The target is a coenzyme Q-binding protein COQ10 START domain-containing protein from Podoplea.

Target sequence: MITPLVWHHVPLQIWARTYSASSSTQQTYSERRVLGYTDQQMFRVVSQVEKYNQFVPWCKKSDVISRELCGLKAELVIGFPPLFGESYTSHVTLFAPHLVTAVCTDMNLFHHLKTVWKFGPGWLDQPETTTTLDFAVSFQFRNHVHSQISRLFFDEVVKQNVNAFLRRARTLYGPESIPAQKPTIVIKS

Starting minibinder: EEEEDFEDLTPEELFEYMMSRAEEYLEEYREEREENGGDDEEIEELEEDLPYFLAYLFAIVFP

Folding the sequences together gives this model.
Amino acid sequence: MITPLVWHHVPLQIWARTYSASSSTQQTYSERRVLGYTDQQMFRVVSQVEKYNQFVPWCKKSDVISRELCGLKAELVIGFPPLFGESYTSHVTLFAPHLVTAVCTDMNLFHHLKTVWKFGPGWLDQPETTTTLDFAVSFQFRNHVHSQISRLFFDEVVKQNVNAFLRRARTLYGPESIPAQKPTIVIKS
Amino acid sequence: EEEEDFEDLTPEELFEYMMSRAEEYLEEYREEREENGGDDEEIEELEEDLPYFLAYLFAIVFP
Repeated sequence: MITPLVWHHVPLQIWARTYSASSSTQQTYSERRVLGYTDQQMFRVVSQVEKYNQFVPWCKKSDVISRELCGLKAELVIGFPPLFGESYTSHVTLFAPHLVTAVCTDMNLFHHLKTVWKFGPGWLDQPETTTTLDFAVSFQFRNHVHSQISRLFFDEVVKQNVNAFLRRARTLYGPESIPAQKPTIVIKS
Repeated sequence: EEEEDFEDLTPEELFEYMMSRAEEYLEEYREEREENGGDDEEIEELEEDLPYFLAYLFAIVFP
């Protein structure tokens, strides 16, 4: 198939430039790591938004409102006792098995939120059991102090979320084909 | 004070830790504003909104 060759042409710099902004509250983050699952396996875990409330402990609601050929719209709720979280809407674009992107249209929390999950070729000597995850997020909180507070915890929040998806993958597909790899932070601003 | 290992915390324990650390940050921020003649209204609003903000931080990595 020729489709995977097209994705090798999209340089990481284009994604980084898309996430850049001139505001002092704008934050960007990206990391890369090799996972011991296939791109198809990981794409399935991340793209099945309707299942998040089954395996993400802080996800209380994960309803797909509509589906289209290239994506979906979902209503999500995050909660921590005793706090009842507020609902928000995510517009998800899917390109199986390589790309999941999302844009949040709720403006109550922030001006802009965009996430990217990209699954590319894994290790050359284990190409049928590994994939490379490129994860990126770009966001801007409305309040500068909230932006500063988010920097205290951002790495741990990302780690908890990725780990929830990896635990799901282990439930569905068994243990990773390689030892757990530490992410390389590509952009943090 | 260490860069914390969160691998064994429940989500609720992590949230409580984040609340504690964010409250410490706001107290330091209050002290800086008092030195510079700021008022407390902004800080009070930040403290009131804090748990909602921290909960929504967990949403920024979802698709």

All structures and outcomes here are computed rather than measured, with the effect of each substitution inferred from the predicted interface.

## Design 1

The starting binder, the initial reference, receives E12→D/L46→I/F53→L/A55→G. On the target, E12 grazes P81, L46 rests on V145 and H146, F53 packs against F141, H146, I149 and S150, and A55 meets F80. The design ranks worse. I46 loses target H146, L53 loses S150, and G55 only brushes I78 and F80. Thinner hydrophobic packing along the binder's third helix is a plausible cause, though no single substitution can be blamed.

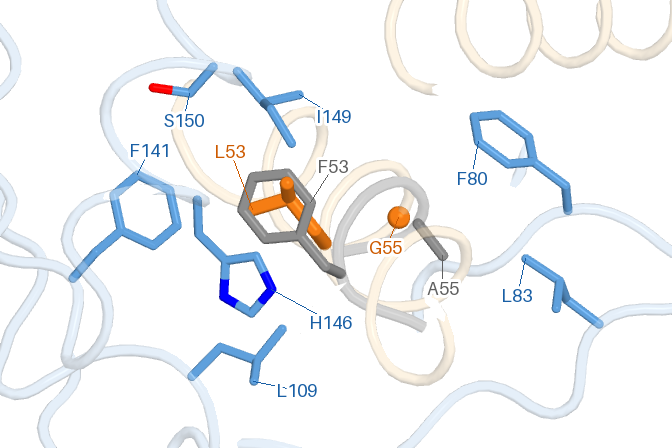
F53→L and A55→G near target F80, F141, H146 and I149, with old side chains gray, new ones orange and target residues blue. These views use one predicted model apiece and draw its polar contacts as dashes; the text follows the consensus of the predictions, so the two can differ.

## Design 2

In Y17→N/Y29→H/E42→H/F62→W, Y17 and E42 start with only faint contacts, and Y29 rests on target V145. F62, in the binder's C-terminal loop, packs among target Y52, V56, C59, I78 and N161 and makes a backbone hydrogen bond to T115. Computed binding goes down sharply. N17 and H29 have no steady partners, while W62 hydrogen-bonds to target N161 but gives up Y52 and T115. The larger ring may fit this pocket poorly.

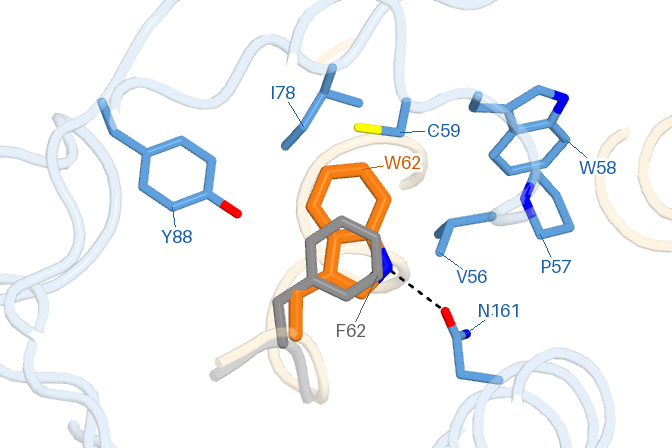
F62→W among target V56, W58, C59, I78 and N161.

## Design 3

The substitutions F15→K/R21→W/L26→Y/F58→N replace residues that lie against target F80 (F15), F153 (R21), I149 (L26), and W58, F80 and V157 (F58). This design ranks far worse. Its placement on the target is too uncertain for contacts to be read. Exchanging two phenylalanines for a charged and a polar residue probably removes important nonpolar surface.

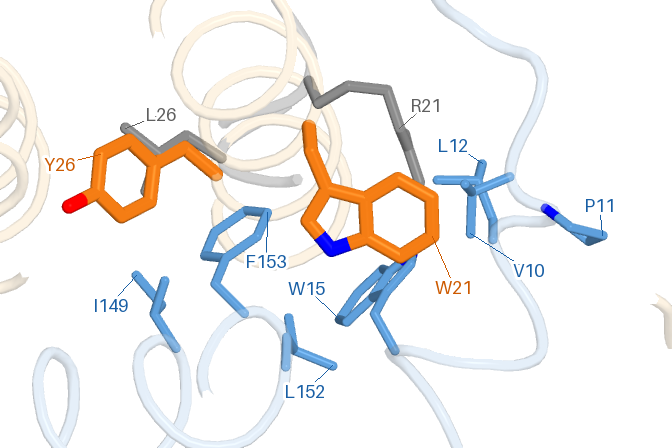
R21→W and L26→Y with target I149, L152 and F153.

## Design 4

Next comes F6→I/L14→F/A55→L/V61→T. F6 touches target E156 and bonds through its backbone to Q160, L14 rests on Q160, and A55 on F80. V61 packs against target F135, V158 and N161, with a backbone hydrogen bond to W117. Computed binding is essentially unchanged. F14 extends to target E156 and V157, L55 reaches I78, G79 and L83, and T61 hydrogen-bonds to N161, but the bonds to Q160 and W117 disappear. Gains and losses may cancel.

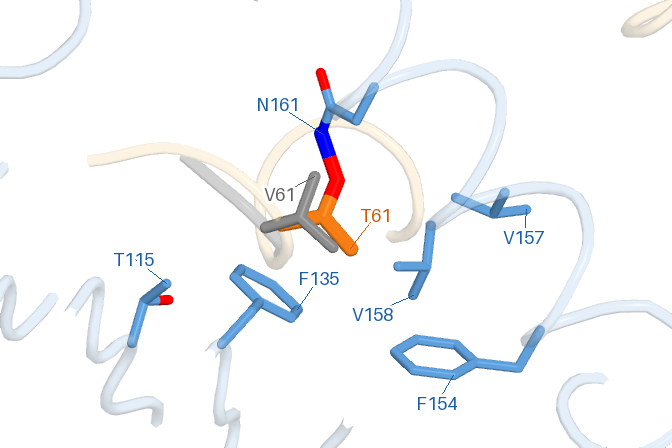
V61→T beside target F135, F154, V158 and N161.

## Design 5

With E7→Q/P11→L/P51→W/I60→W, two peripheral residues change, E7 near target K159 and P51 near L83. So do P11, which sits on target P57 and W58, and I60, which packs against L113 and F154. The combination is expected to reduce affinity. W60 reaches target V137, F139 and V157, and W51 covers F80 and L83, but the binder shifts, and its A59 leaves target Y88. The added bulk may be displacing the binder.

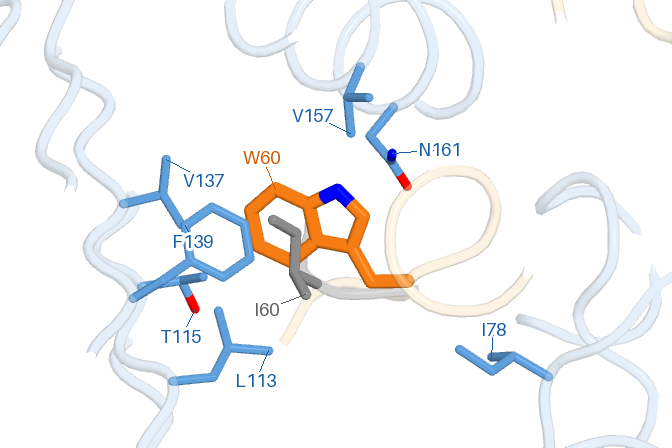
I60→W near target L113, V137, F139 and V157, with the old binder laid onto the new pose.

## Design 6

This design carries F15→Y/L46→V/Y56→W/A59→D. On the target, F15 contacts F80, L46 contacts V145 and H146, and A59 contacts Y88, while Y56 packs on E86 and L109 and hydrogen-bonds to the E86 backbone. It ranks level with the reference. W56 trades target E86 for I78 and Y88, D59 lies against V56 and I78, and binder E45 and D49 gain hydrogen bonds to target N143 and H146. Placing a carboxylate among nonpolar residues could offset those gains.

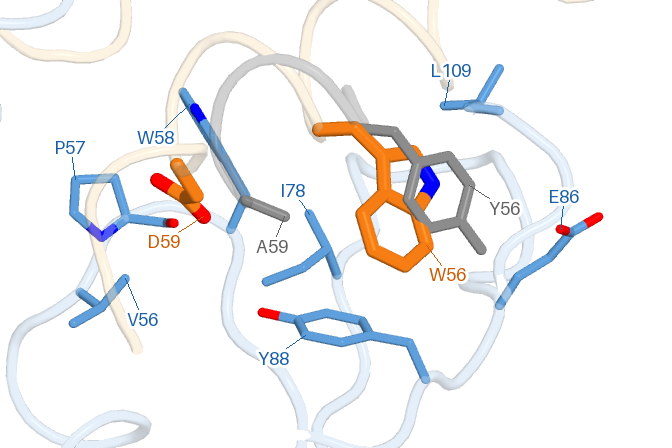
Y56→W and A59→D with target V56, I78, E86, Y88 and L109.

## Design 7

The single substitution F6→V shrinks a first-helix residue that touches target E156 and forms a backbone hydrogen bond with Q160. The ranking holds steady. V6 keeps the E156 contact without the hydrogen bond. As with isoleucine in design 4, the aromatic ring seems dispensable here.

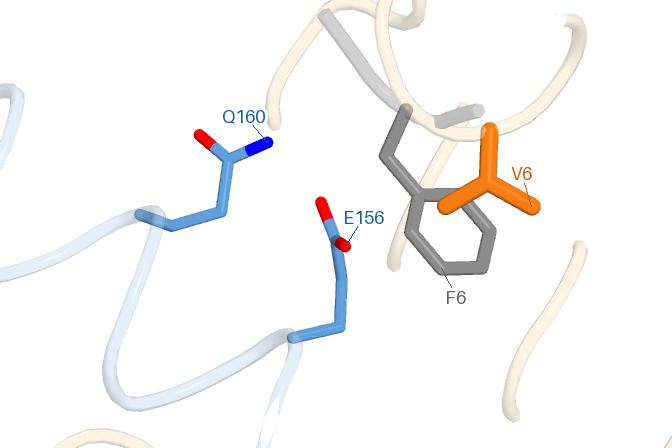
F6→V beside target E156 and Q160.

## Design 8

L26→W enlarges a residue of the binder's second helix that rests on target I149. Computed binding goes down. The tryptophan touches target V145 instead, which suggests that its broad ring cannot take over leucine's close fit against I149.

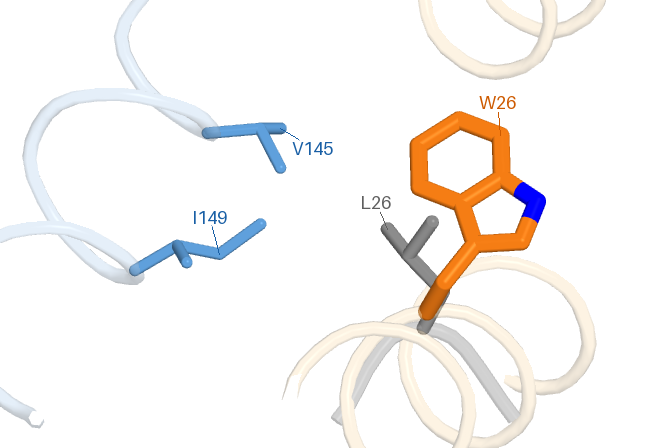
L26→W next to target V145 and I149.

## Design 9

In D49→N/L50→V/P51→I/Y56→E, the first three residues only skim target H146, I149 and L83, respectively, whereas Y56 engages E86 and L109. The result ranks worse than the reference. I51 packs on target L83, but N49 and V50 have no stable contacts. E56 hydrogen-bonds to the target backbone at N108 and L109, yet brings its negative charge close to E86, and repulsion may outweigh the new bonds.

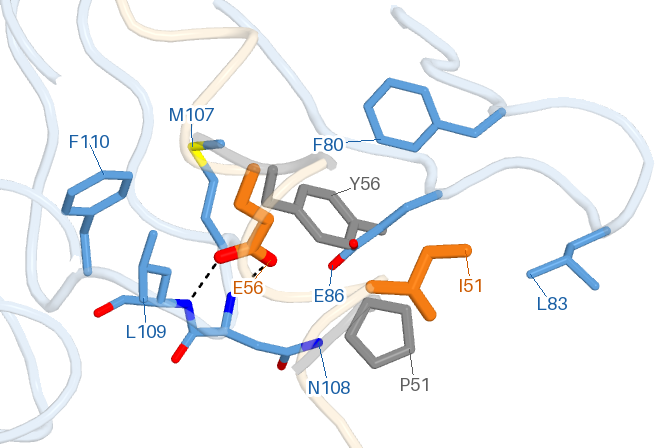
Y56→E and P51→I with target L83, E86, N108 and L109.

## Design 10

E4→H alters a first-helix residue with no lasting target contact. No appreciable change in affinity is predicted. The histidine also stays clear of the target, so this position appears to contribute little to the interface.

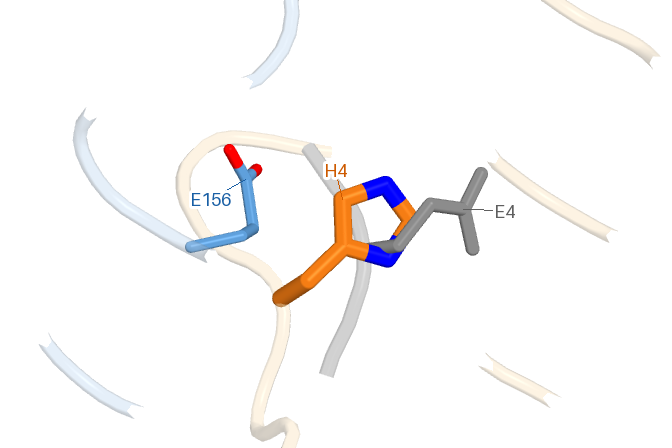
E4→H shown with target E156.

## Design 11

The set E12→R/Y56→L/F58→M/V61→K replaces E12, at the edge of target P81, and Y56, against E86 and L109. It also changes F58, on target W58, F80 and V157, and V61, among F135, V158 and N161. These substitutions are expected to reduce affinity. M58 retains only target W58, L56 lacks the hydrogen bond to E86, and K61 leaves F135, V158 and W117 for V56, P57 and Y88. A long, charged side chain is probably ill suited to valine's largely nonpolar site.

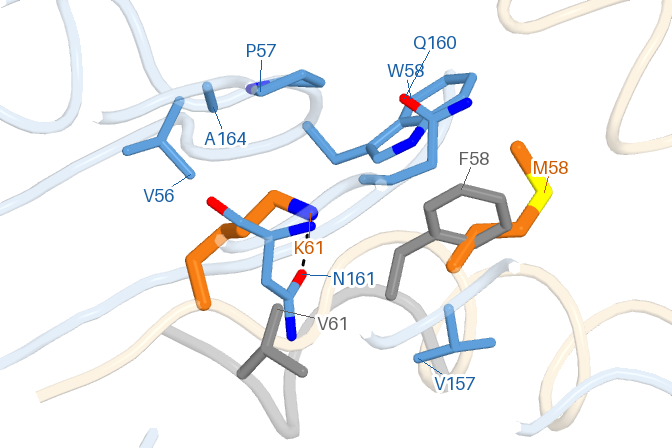
V61→K and F58→M near target V56, P57, W58 and N161, with the old binder laid onto the new pose.

## Design 12

L26→A/A55→G/F58→Y/F62→Y trims the residues facing target I149 and F80 and adds a hydroxyl to each of two phenylalanines, F58 on target W58, F80 and V157 and F62 in the pocket by Y52 and I78. Computed binding drops steeply. A26 and G55 lose their contacts, both tyrosines hydrogen-bond to target N161, and the binder shifts, pulling its P63 off target V46. The polar bonds apparently fail to compensate for lost hydrophobic packing.

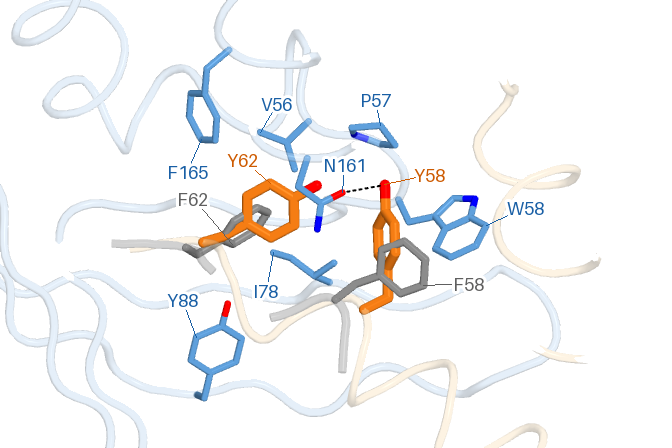
F62→Y and F58→Y with target V56, W58, I78, N161 and F165.

## Design 13

L46→V, previously part of design 6, now appears alone, shortening the side chain that rests on target V145 and H146. The design ranks better and becomes the reference. V46 keeps both contacts, while binder E42 and E45 gain hydrogen bonds to target N143, and D49 gains one to H146. The smaller residue may let the third helix settle closer. The E45 and D49 bonds also appear in design 6, where other substitutions presumably mask the benefit.

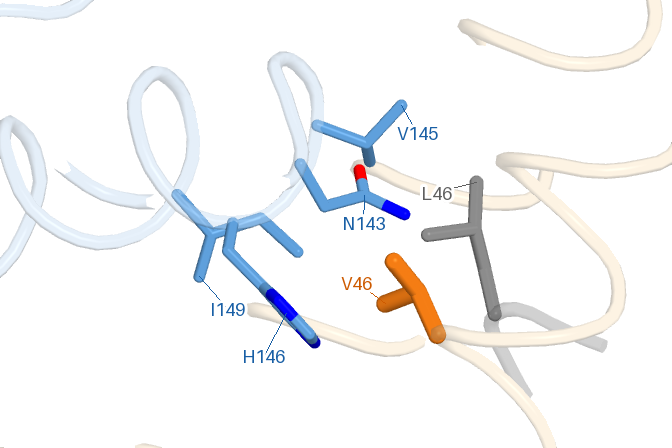
L46→V beside target N143, V145 and H146.

## Design 14

On this background, P63→V replaces the binder's last residue, which packs against target V46, Y52, V92 and V100 and makes a backbone hydrogen bond to S90. Computed binding goes down. V63 still finds hydrophobic neighbours in target V49, Y52, V92 and A102, but loses the S90 bond. Proline's rigid ring may be what positions the chain end for that interaction.

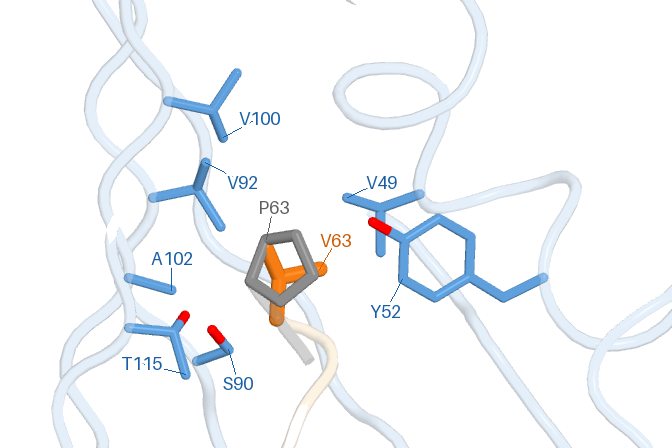
P63→V among target V49, Y52, S90, V92 and A102.

## Design 15

The reference next receives I43→L/A55→L/V61→P/F62→I. I43 has no steady target contact, A55 meets target F80, and V61 lies among F135, V158 and N161. F62 here touches target Y52, V56, C59, L76, I78 and F165, with its backbone bonded to T115. The combination is expected to enhance affinity and is carried forward.

L55 spreads over target I78, G79, F80, L83 and F84, and P61 adds V157 while keeping the backbone bond to W117. I62 retains only F165, and L43 just grazes V145. Fuller packing at 55 and a stiffer loop may both help, but no substitution is isolated, and L55 also occurs in design 4 with no net gain.

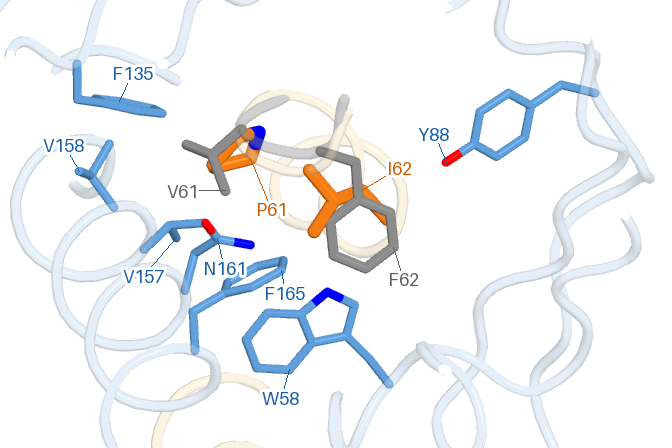
F62→I and V61→P with target F135, V157, V158, N161 and F165.

## Design 16

In E7→D/L14→F/L54→F/P63→S, E7 starts in a salt bridge with target K159, L14 lies on E156, V157 and Q160, and L54 on F153. P63 now packs against target Y52, V100 and W117 and bonds to S90. The design ranks far worse. D7 keeps the salt bridge but approaches the like charge of target E156, F14 retains only E156, and F54 stays on F153. S63 preserves the S90 bond and adds one to T115, yet abandons proline's packing partners. Together with design 14, this suggests that proline matters for supplying both the packing and the bond, although the other substitutions may share the cost.

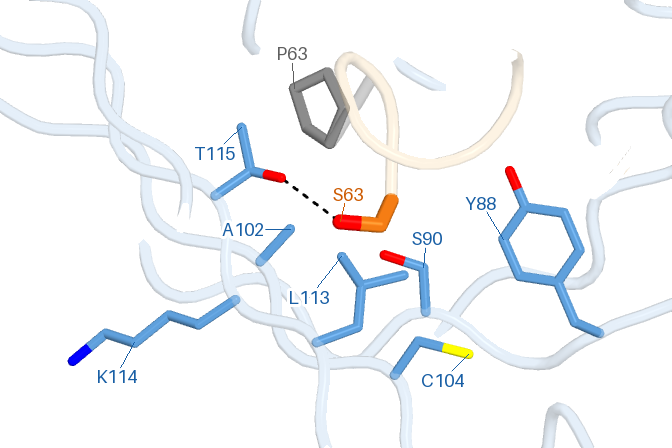
P63→S near target S90, L113 and T115.

## What the predictions favor

The best design overall is design 15, which carries I43→L/L46→V/A55→L/V61→P/F62→I. It ranks far better than the starting binder and has a confidently predicted interface.

Final sequence: EEEEDFEDLTPEELFEYMMSRAEEYLEEYREEREENGGDDEELEEVEEDLPYFLLYLFAIPIP

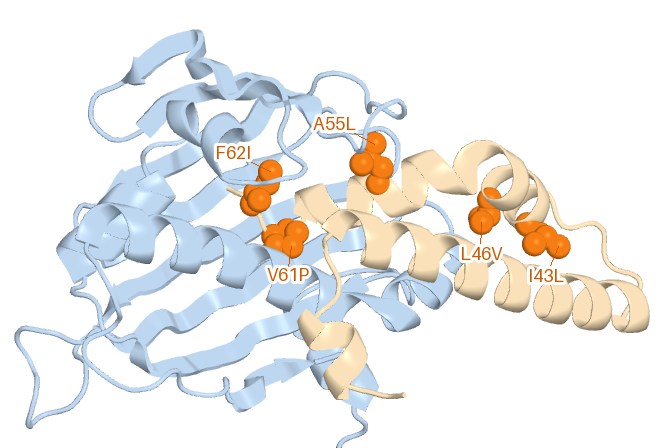
The final complex, with the target pale blue, the binder pale orange and side chains that differ from the start as orange spheres.

The predictions favor a mainly hydrophobic interface carried by the binder's third helix and C-terminal loop, with support from its second helix. Binder F53 and L26 cover target I149, while F15, L55 and F58 gather around target F80. Y56 offers both an aromatic surface and a hydrogen bond to the target's E86 backbone. Valine is preferred at binder position 46, apparently allowing nearby acidic residues to reach target N143 and H146. The deeply inserted end does best with compact, nonpolar I60, P61, I62 and P63, of which P63 has the most direct support. Binder positions 4 and 6 appear tolerant.

Tryptophan at binder position 26 and valine at 63 each lower computed binding on their own. On the weaker evidence of combined substitutions, the predictions also disfavor glycine at 55, glutamate at 56, replacement of F58, tryptophan at 60, lysine at 61, and rings larger or more polar than phenylalanine at 62. New hydrogen bonds seem most useful when the surrounding hydrophobic packing is preserved.